# Side-chain swaps in a minibinder against a Burkholderiaceae dirigent protein

The target was a dirigent protein from Burkholderiaceae, or possibly one domain of it.

Target sequence: MNAALAAMIFGASLSPFSSVSWAQNNVMPQQGSATYVAYYLNHVLSTMDMGEKNSGAVIEGFGITRSDNGQKPFDKLSVHCLFFEGARGGQYSETGSCTETDTDGDMIYLTVATDTQTFTGGTGKYKGISGTGTFSGHPLRPPAPGTFAVEVEHKVNWKLK

Starting minibinder: MELTILVDQDDFLLMNVNGLVMIIAFYEGKTVIVALKAEDVTFTNEEVDAESSDMSVEELLEADPADLTATVSALPDGRVQTVFRLKEEN

Predicted complex (target, then binder):
């Protein structure tokens, strides 16, 4: 069900902040929890094989987010990431930095460590955003040589100011 | 062979970066994700007069992306039509 209105009744929509009497979708909440999915097209810029299941890779990622029922702020953001993926004895690690940009051009900044994200600030509507989250990826068919695609579920808690 | 996918704009996502267009459609309970070279994707605001689909979603997803073209049409009623076609030799 693409429009989960029943879940919206019991979900994050229960936390109105700084709102006027009619402003149900016109005022961004001051804090919340969200689950959103992002679809990434990642370009492998450089790799290094280090033997014995050790490696490194420099990656530039581009994504677009979709939240359940279109809930802001994490719906239809354009994501741009620069990150490093490494392996030590086959054990994966990740570190990186991303921006997420909405249709007004307002930005959310975040950092990534293996399986976690941290909001570090933003512009416009997102000025002062903080928070953390976890994510898990599901690989998709690589769309072109030198790329990989991934569907990532993000679960975040966030707060303005 | 061709496949026509018609979905509301809320079920359609697209990225165009570094010469690739990634098309994402949530169609008939399936997630269709295909990335094509930008030169193989045409954008329009007019509905394409396409024949009945004779390629399944499964066949689309098994095809080599290099063998596909797509026409993406943003329709006035807020729907997005995507017609995928296998390239043919003439």
């Amino acid at each position: 069900m693409n429009a989960a209105l029943a879940a919206m009744i019991f979900g994050a929509s229960l936390s109105p902040f700084s709102s006027v009497s009619w402003a149900q979708n016109n005022v961004m909440p001051q804090q919340g929890s969200a689950t959103y999915v992002a679809y990434y097209l990642n370009h492998v810029l450089s790799t290094m094989d280090m033997g014995e299941k050790n490696s490194g890779a420099v990656i530039e990622g581009f994504g677009i987010t979709r939240s359940d029922n279109g809930q802001k702020p994490f719906d239809k953001l354009s994501v741009h990431c620069l990150f490093f993926e490494g392996a030590r004895g086959g054990q994966y690690s990740e570190t990186g930095s991303c921006t997420e940009t909405d249709t007004d051009g307002d930005m959310i900044y975040l950092t990534v460590a293996t399986d976690t994200q941290t909001f570090t600030g933003g512009t416009g509507k997102y000025k002062g955003i903080s928070g953390t989250g976890t994510f898990s990826g599901h690989p998709l068919r690589p769309p072109a040589p030198g790329t990989f695609a991934v569907e990532v579920e993000h679960k975040v808690n966030w707060k303005l100011k | 062979m061709e496949l026509t996918i018609l979905v509301d704009q809320d079920d359609f996502l697209l990225m165009n970066v570094n010469g690739l267009v990634m098309i994402i459609a949530f169609y008939e309970g399936k997630t269709v994700i295909v990335a094509l070279k930008a030169e193989d994707v045409t954008f329009t605001n007019e509905e394409v007069d396409a024949e009945s689909s004779d390629m399944s979603v499964e066949e689309l997803l098994e095809a080599d992306p290099a063998d596909l073209t797509a026409t993406v049409s943003a329709l006035p009623d807020g729907r997005v039509q995507t017609v995928f076609r296998l390239k043919e030799e003439n």

All structures and binding effects described here were computed, and none was measured.

## Step 1: V to L at position 17

Swapping V to L at position 17 was expected to reduce affinity sharply. In the starting design, V17 sat on the binder's second strand against the target's F62. With leucine, the binder had no reliable placement, which suggested little room for a longer side chain. The starting design remained the parent, the best design so far and the base for the next swap.

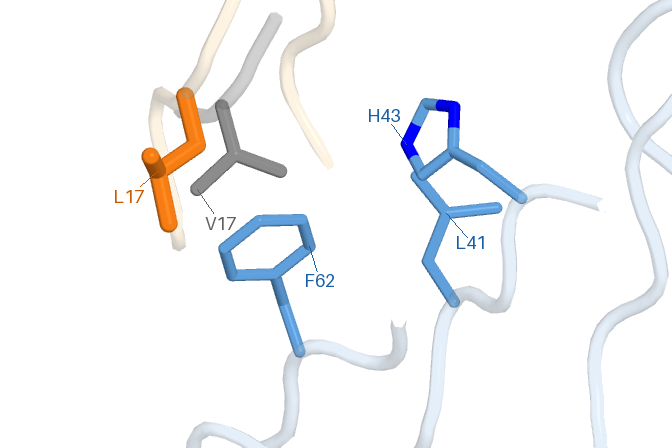
V to L at position 17 near the target's L41, H43 and F62, with the old side chain gray, the new one orange and target residues blue. Each close-up shows one of several predicted models, with close polar atoms joined by dashes; a bond that most other predictions lack is treated as absent in the text.

## Step 2: L to F at position 61

Changing L to F at position 61 left predicted binding about the same. L61, in the binder's first helix, had made a backbone hydrogen bond to the target's R141. Phenylalanine rested against that arginine instead, and the binder repositioned. One contact may have compensated for the other, and the parent kept its leucine.

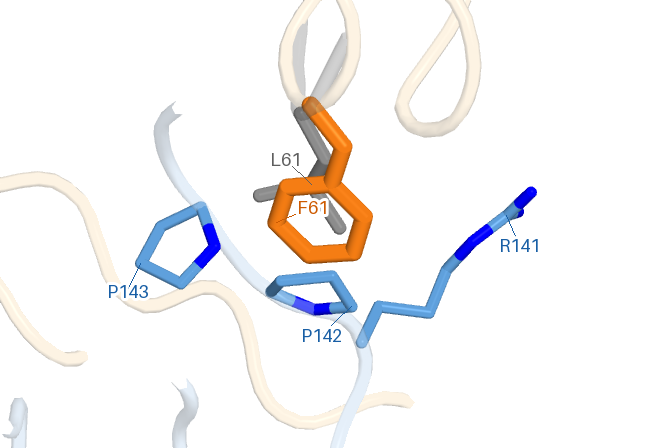
L to F at position 61 near the target's R141, P142 and P143, with the old binder laid onto the new pose.

## Step 3: M to Y at position 15

The swap of M to Y at position 15 gave a poorer predicted binder. From the second strand, methionine had lain across the target's F62, G63 and I64, whereas the variant yielded no dependable complex. A rigid aromatic ring probably fitted this surface less easily than a flexible chain. Methionine stayed.

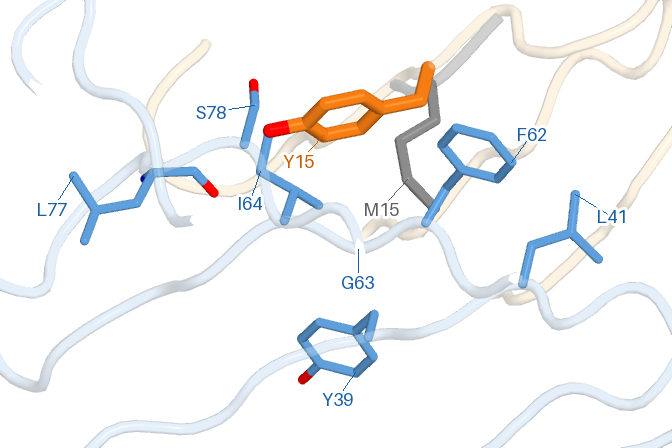
M to Y at position 15, laid onto the earlier pose near the target's F62, G63 and I64.

## Step 4: N to K at position 18

With N to K at position 18, the design was predicted to bind more tightly. Asparagine in this binder loop had touched only the target's H43. As the binder resettled, lysine kept that contact, reached F62 and formed a salt bridge with E60. Its long hydrocarbon stem and positive tip plausibly suited a patch with aromatic rings beside an acid. This variant became the parent.

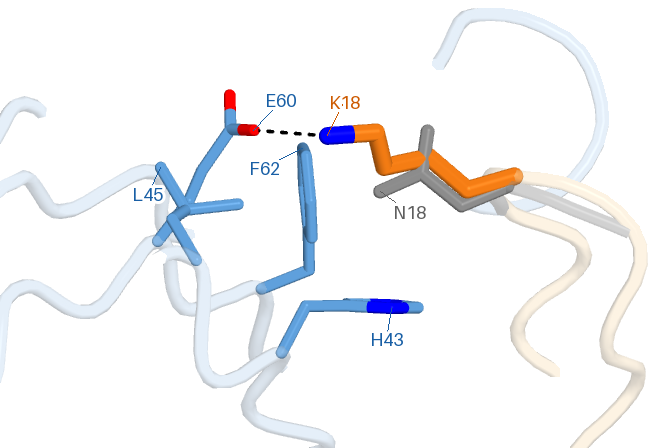
N to K at position 18 near the target's H43, E60 and F62, with the old binder laid onto the new pose.

## Step 5: A to W at position 35

Going from A to W at position 35 made no real difference to expected affinity. Alanine, on the binder's fourth strand, had touched P143 in a target loop. Tryptophan lay against both P142 and P143 and hydrogen-bonded to the P142 backbone. The contacts did not explain why these additions brought no benefit, and the swap was dropped.

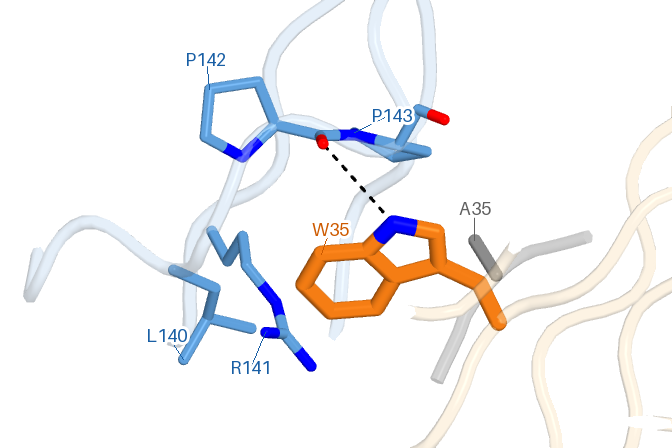
A to W at position 35 beside the target's L140, R141, P142 and P143.

## Step 6: V to L at position 17 and L to F at position 61

Combining V to L at position 17 with L to F at position 61 produced a far poorer predicted binder. The parent's V17 had met the target's F62, and its L61 had made a backbone hydrogen bond to R141, but the variant could not be placed with confidence. The earlier single swaps pointed to leucine 17 as the likelier cause. Neither swap was kept.

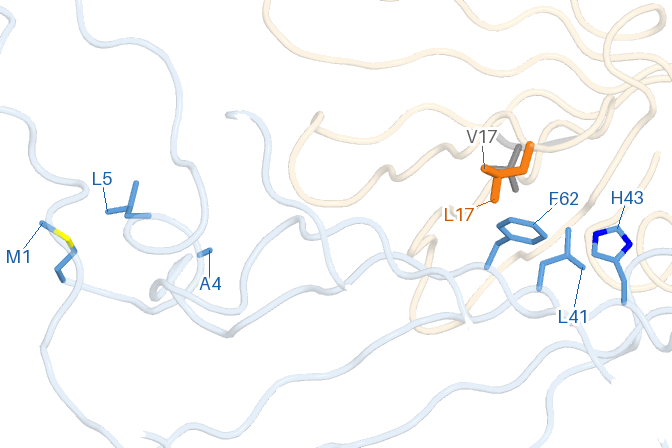
V to L at position 17 among target residues including L41, H43 and F62.

## Step 7: V to Y at position 72

Predicted affinity held roughly steady after V to Y at position 72. Although the binder moved, neither side chain made a lasting target contact from this site on its sixth strand. The position seemed to lie outside the working interface, and the parent was unchanged.

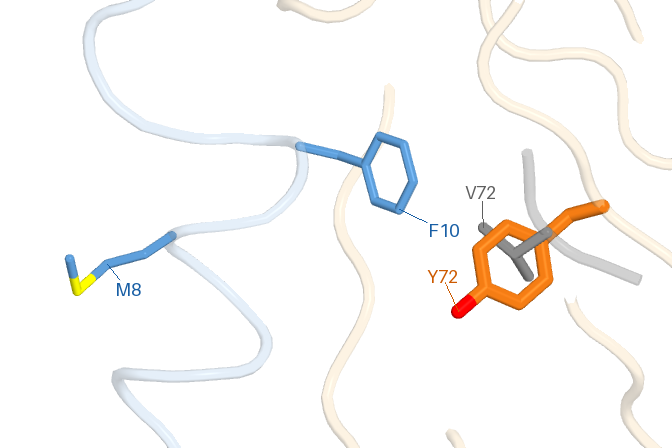
V to Y at position 72, shown with the target's M8 and F10.

## Step 8: D to L at position 11 and D to T at position 64

Together, D to L at position 11 and D to T at position 64 were expected to reduce affinity. Both removed a negative charge from a binder loop. D11 had formed a salt bridge with the target's R66, which leucine merely grazed in the altered pose, while position 64 had no consistent contact before or after. Losing the charge pair without a compensating gain may have mattered, but neither swap was tested alone. Both were discarded.

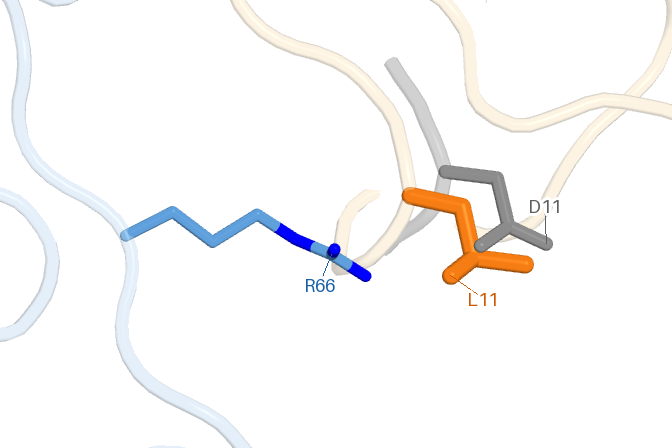
D to L at position 11 beside the target's R66.

## Step 9: K to P at position 18 and A to V at position 35

The variant with K to P at position 18 and A to V at position 35 was predicted to bind more weakly. Proline still touched the target's F62 but gave up H43 and the E60 salt bridge. Valine kept the target's P143 and added L41, while the binder's M15 lost touch with I64. The missing lysine was a plausible cause, though the two effects could not be separated. The parent stood.

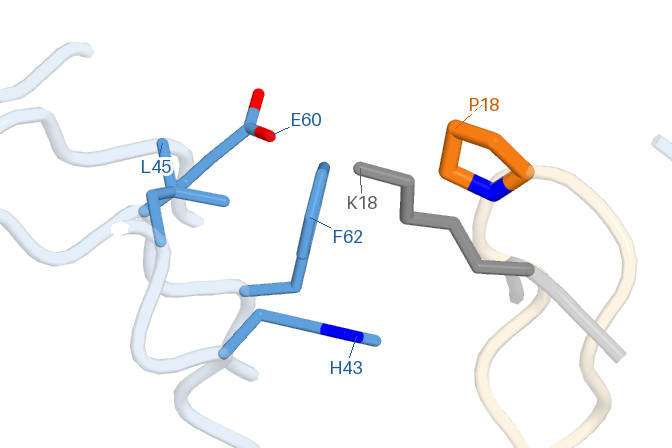
K to P at position 18 near the target's H43, L45, E60 and F62.

## Step 10: L to V at position 13 and E to D at position 62

Pairing L to V at position 13 with E to D at position 62 was expected to enhance affinity greatly. On the second strand, leucine had touched the target's Y39, I64 and R66, whereas valine met only I64. In the helix, aspartate preserved glutamate's backbone hydrogen bond to the target's R141.

The binder also settled differently. Its M15 traded the target's I64 for L41, its L20 reached H43, and its K18 gained a backbone hydrogen bond to that histidine. Salt bridges from the binder's D10 and D11 to the target's K76 and R66 disappeared. The shorter side chains may have allowed a better overall fit, although neither could be credited alone. Both passed into the new parent.

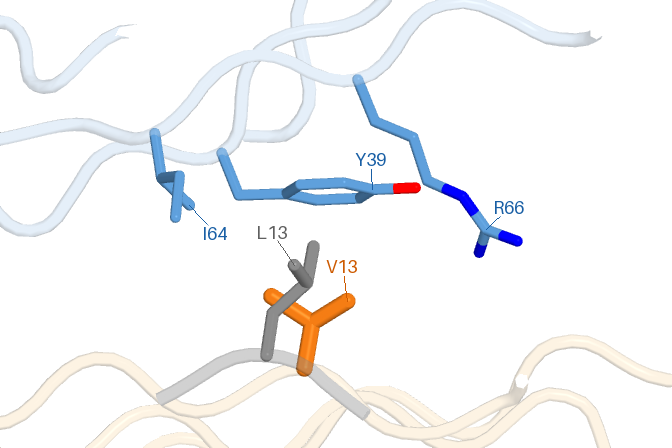
L to V at position 13 near the target's Y39, I64 and R66.

## Step 11: K to T at position 18 and I to A at position 24

After K to T at position 18 and I to A at position 24, the design was predicted to bind much more weakly. K18 had engaged the target's H43, F62 and E60, and I24, on the binder's third strand, had leaned against Y39. No trustworthy complex emerged for the variant. Removing a charge and trimming a hydrophobic side chain could both have contributed, and neither swap went forward.

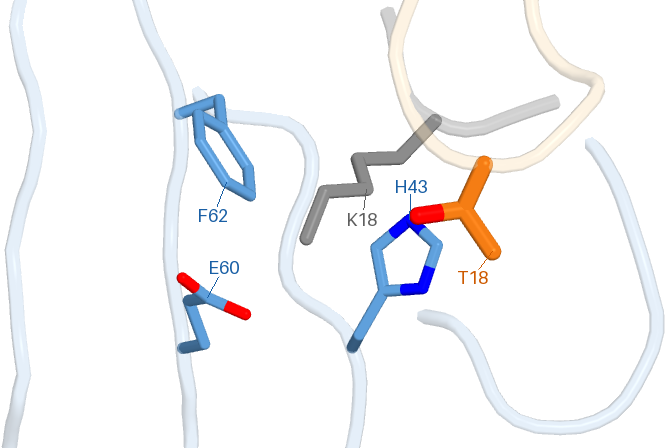
K to T at position 18 beside the target's H43, E60 and F62.

## Step 12: M to Q at position 22

A much poorer predicted binder came from M to Q at position 22. Methionine had extended from the third strand into a hydrophobic cluster formed by the target's Y39, L41 and L140. Glutamine left the binding arrangement uncertain. It is similar in length, but its polar amide was probably costly to bury there. The parent retained methionine.

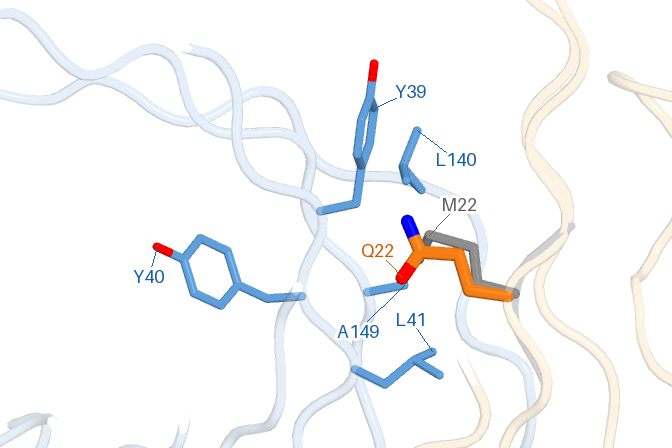
M to Q at position 22, laid onto the earlier pose near the target's Y39, L41 and L140.

## Step 13: I to P at position 24

Swapping I to P at position 24 was expected to reduce affinity severely. Isoleucine had contacted the target's Y39, while the proline variant found no convincing placement and was set aside. Proline lacks the backbone NH used in strand pairing, so it may have distorted the binder's sheet as well as removing a hydrophobic contact.

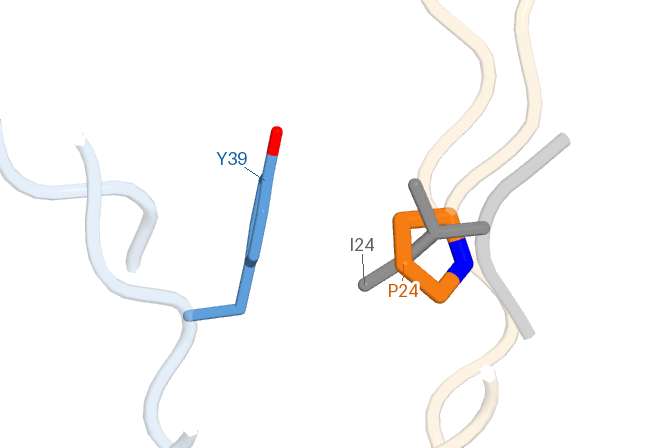
I to P at position 24, laid onto the earlier pose beside the target's Y39.

## Step 14: I to T at position 33

The change of I to T at position 33 made a better predicted binder. Both residues touched the target's Y39 and L140 from the fourth strand, so the contacts alone did not explain the gain. Threonine keeps the branched shape that suits strands but is smaller and more polar, which may have eased the repositioning that accompanied it. This design became the parent.

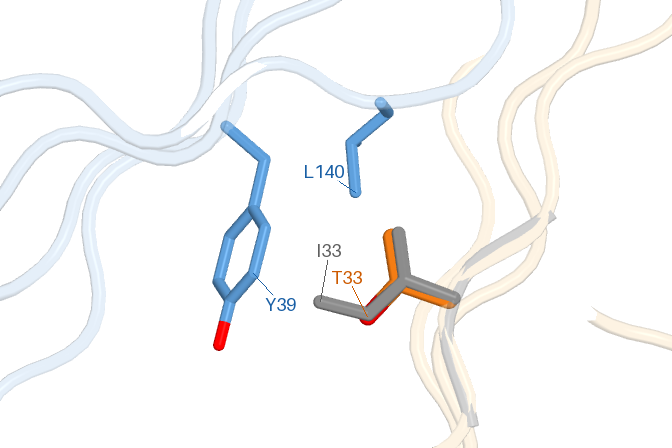
I to T at position 33 near the target's Y39 and L140, with the old binder laid onto the new pose.

## Step 15: A to D at position 63

With A to D at position 63, the binder was predicted to bind more weakly. Like alanine, aspartate in this loop only brushed the target's R141, forming no salt bridge. The surroundings rearranged: the binder's A35 and A66 gained backbone hydrogen bonds to R141, and its L68 moved against that arginine. Meanwhile, its D62 lost a backbone hydrogen bond to R141, and its P65 left R141 and P143. The trade appeared unfavorable, and alanine stayed.

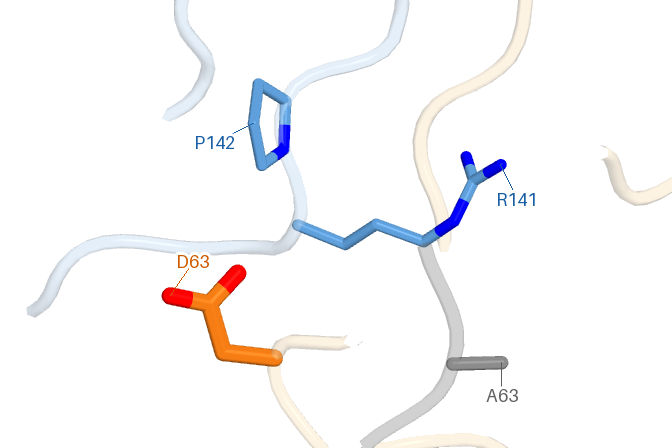
A to D at position 63 near the target's R141 and P142, with the old binder laid onto the new pose.

## Step 16: S to N at position 73

Expected affinity was essentially unchanged by S to N at position 73. The binder sat differently, but neither residue held a stable target contact, echoing the neighboring site on the sixth strand. The swap was not adopted.

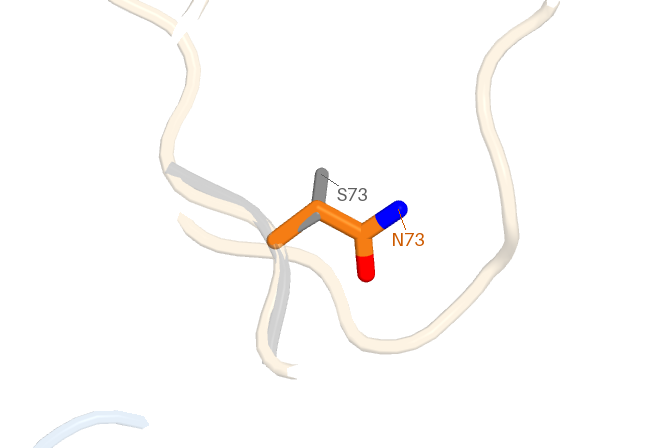
S to N at position 73, with the old binder laid onto the new pose and no target residue close enough to draw.

## Step 17: K to R at position 18

Changing K to R at position 18 gave a comparable predicted binder. In an adjusted pose, arginine kept the contacts with the target's H43 and F62 and the salt bridge to E60, though not the backbone hydrogen bond to H43. Either long, positive side chain seemed to serve, and the parent kept lysine.

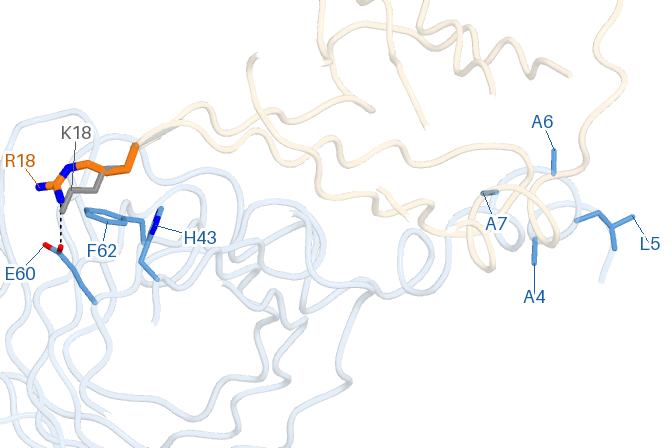
K to R at position 18 among target residues including H43, E60 and F62.

## Step 18: V to M at position 17

The swap of V to M at position 17 was expected to reduce affinity. Methionine still met the target's F62, but the binder moved and its K18 lost the backbone hydrogen bond to H43. As with leucine, extra length probably disturbed a close fit. Valine was retained.

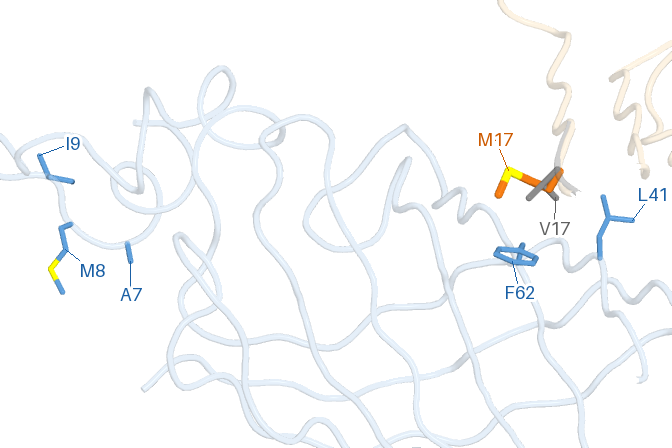
V to M at position 17 among target residues including L41 and F62.

## The final design and what the predictions favored

The best design was the one from step 14, predicted to bind far more tightly than the start. It carried L to V at position 13, N to K at position 18, I to T at position 33 and E to D at position 62.

Final sequence: MELTILVDQDDFVLMNVKGLVMIIAFYEGKTVTVALKAEDVTFTNEEVDAESSDMSVEELLDADPADLTATVSALPDGRVQTVFRLKEEN

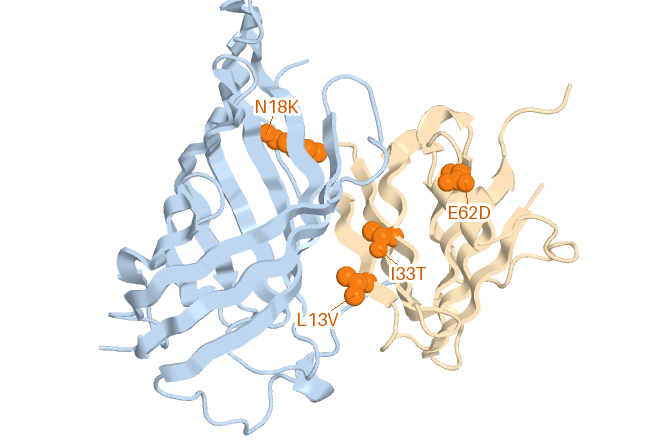
The final complex, with the target pale blue, the binder pale orange and side chains that differ from the start as orange spheres.

The predictions favored a largely hydrophobic binder sheet laid across the target's strands. The binder's V13 met I64 and R66, its M15 covered L41 and G63, and its V17 touched F62. Alongside, its L20 reached L41, H43, P143 and T147, its M22 sat among Y39, L41 and L140, and its I24 met Y39. Among the residues compared, flexible methionine was preferred at 15 and 22, compact valine at 17, isoleucine at 24 and threonine at 33. Valine at 13 and aspartate at 62 were favored as a pair.

At binder position 18, the predictions favored lysine or arginine, able to lie along the target's H43 and F62 while pairing with E60. The target's loop from R141 to A144 was held by the binder's A35, K37 and P65, with backbone hydrogen bonds from L61 and D62. Aromatic bulk at 35 or 61 brought no predicted gain.

The changes to avoid, by these predictions, were longer side chains at 17, tyrosine at 15, glutamine at 22, proline at 24 and aspartate at 63. Removing the positive charge at 18, or the negative charges at 11 and 64, also looked unfavorable, although that evidence came from paired swaps.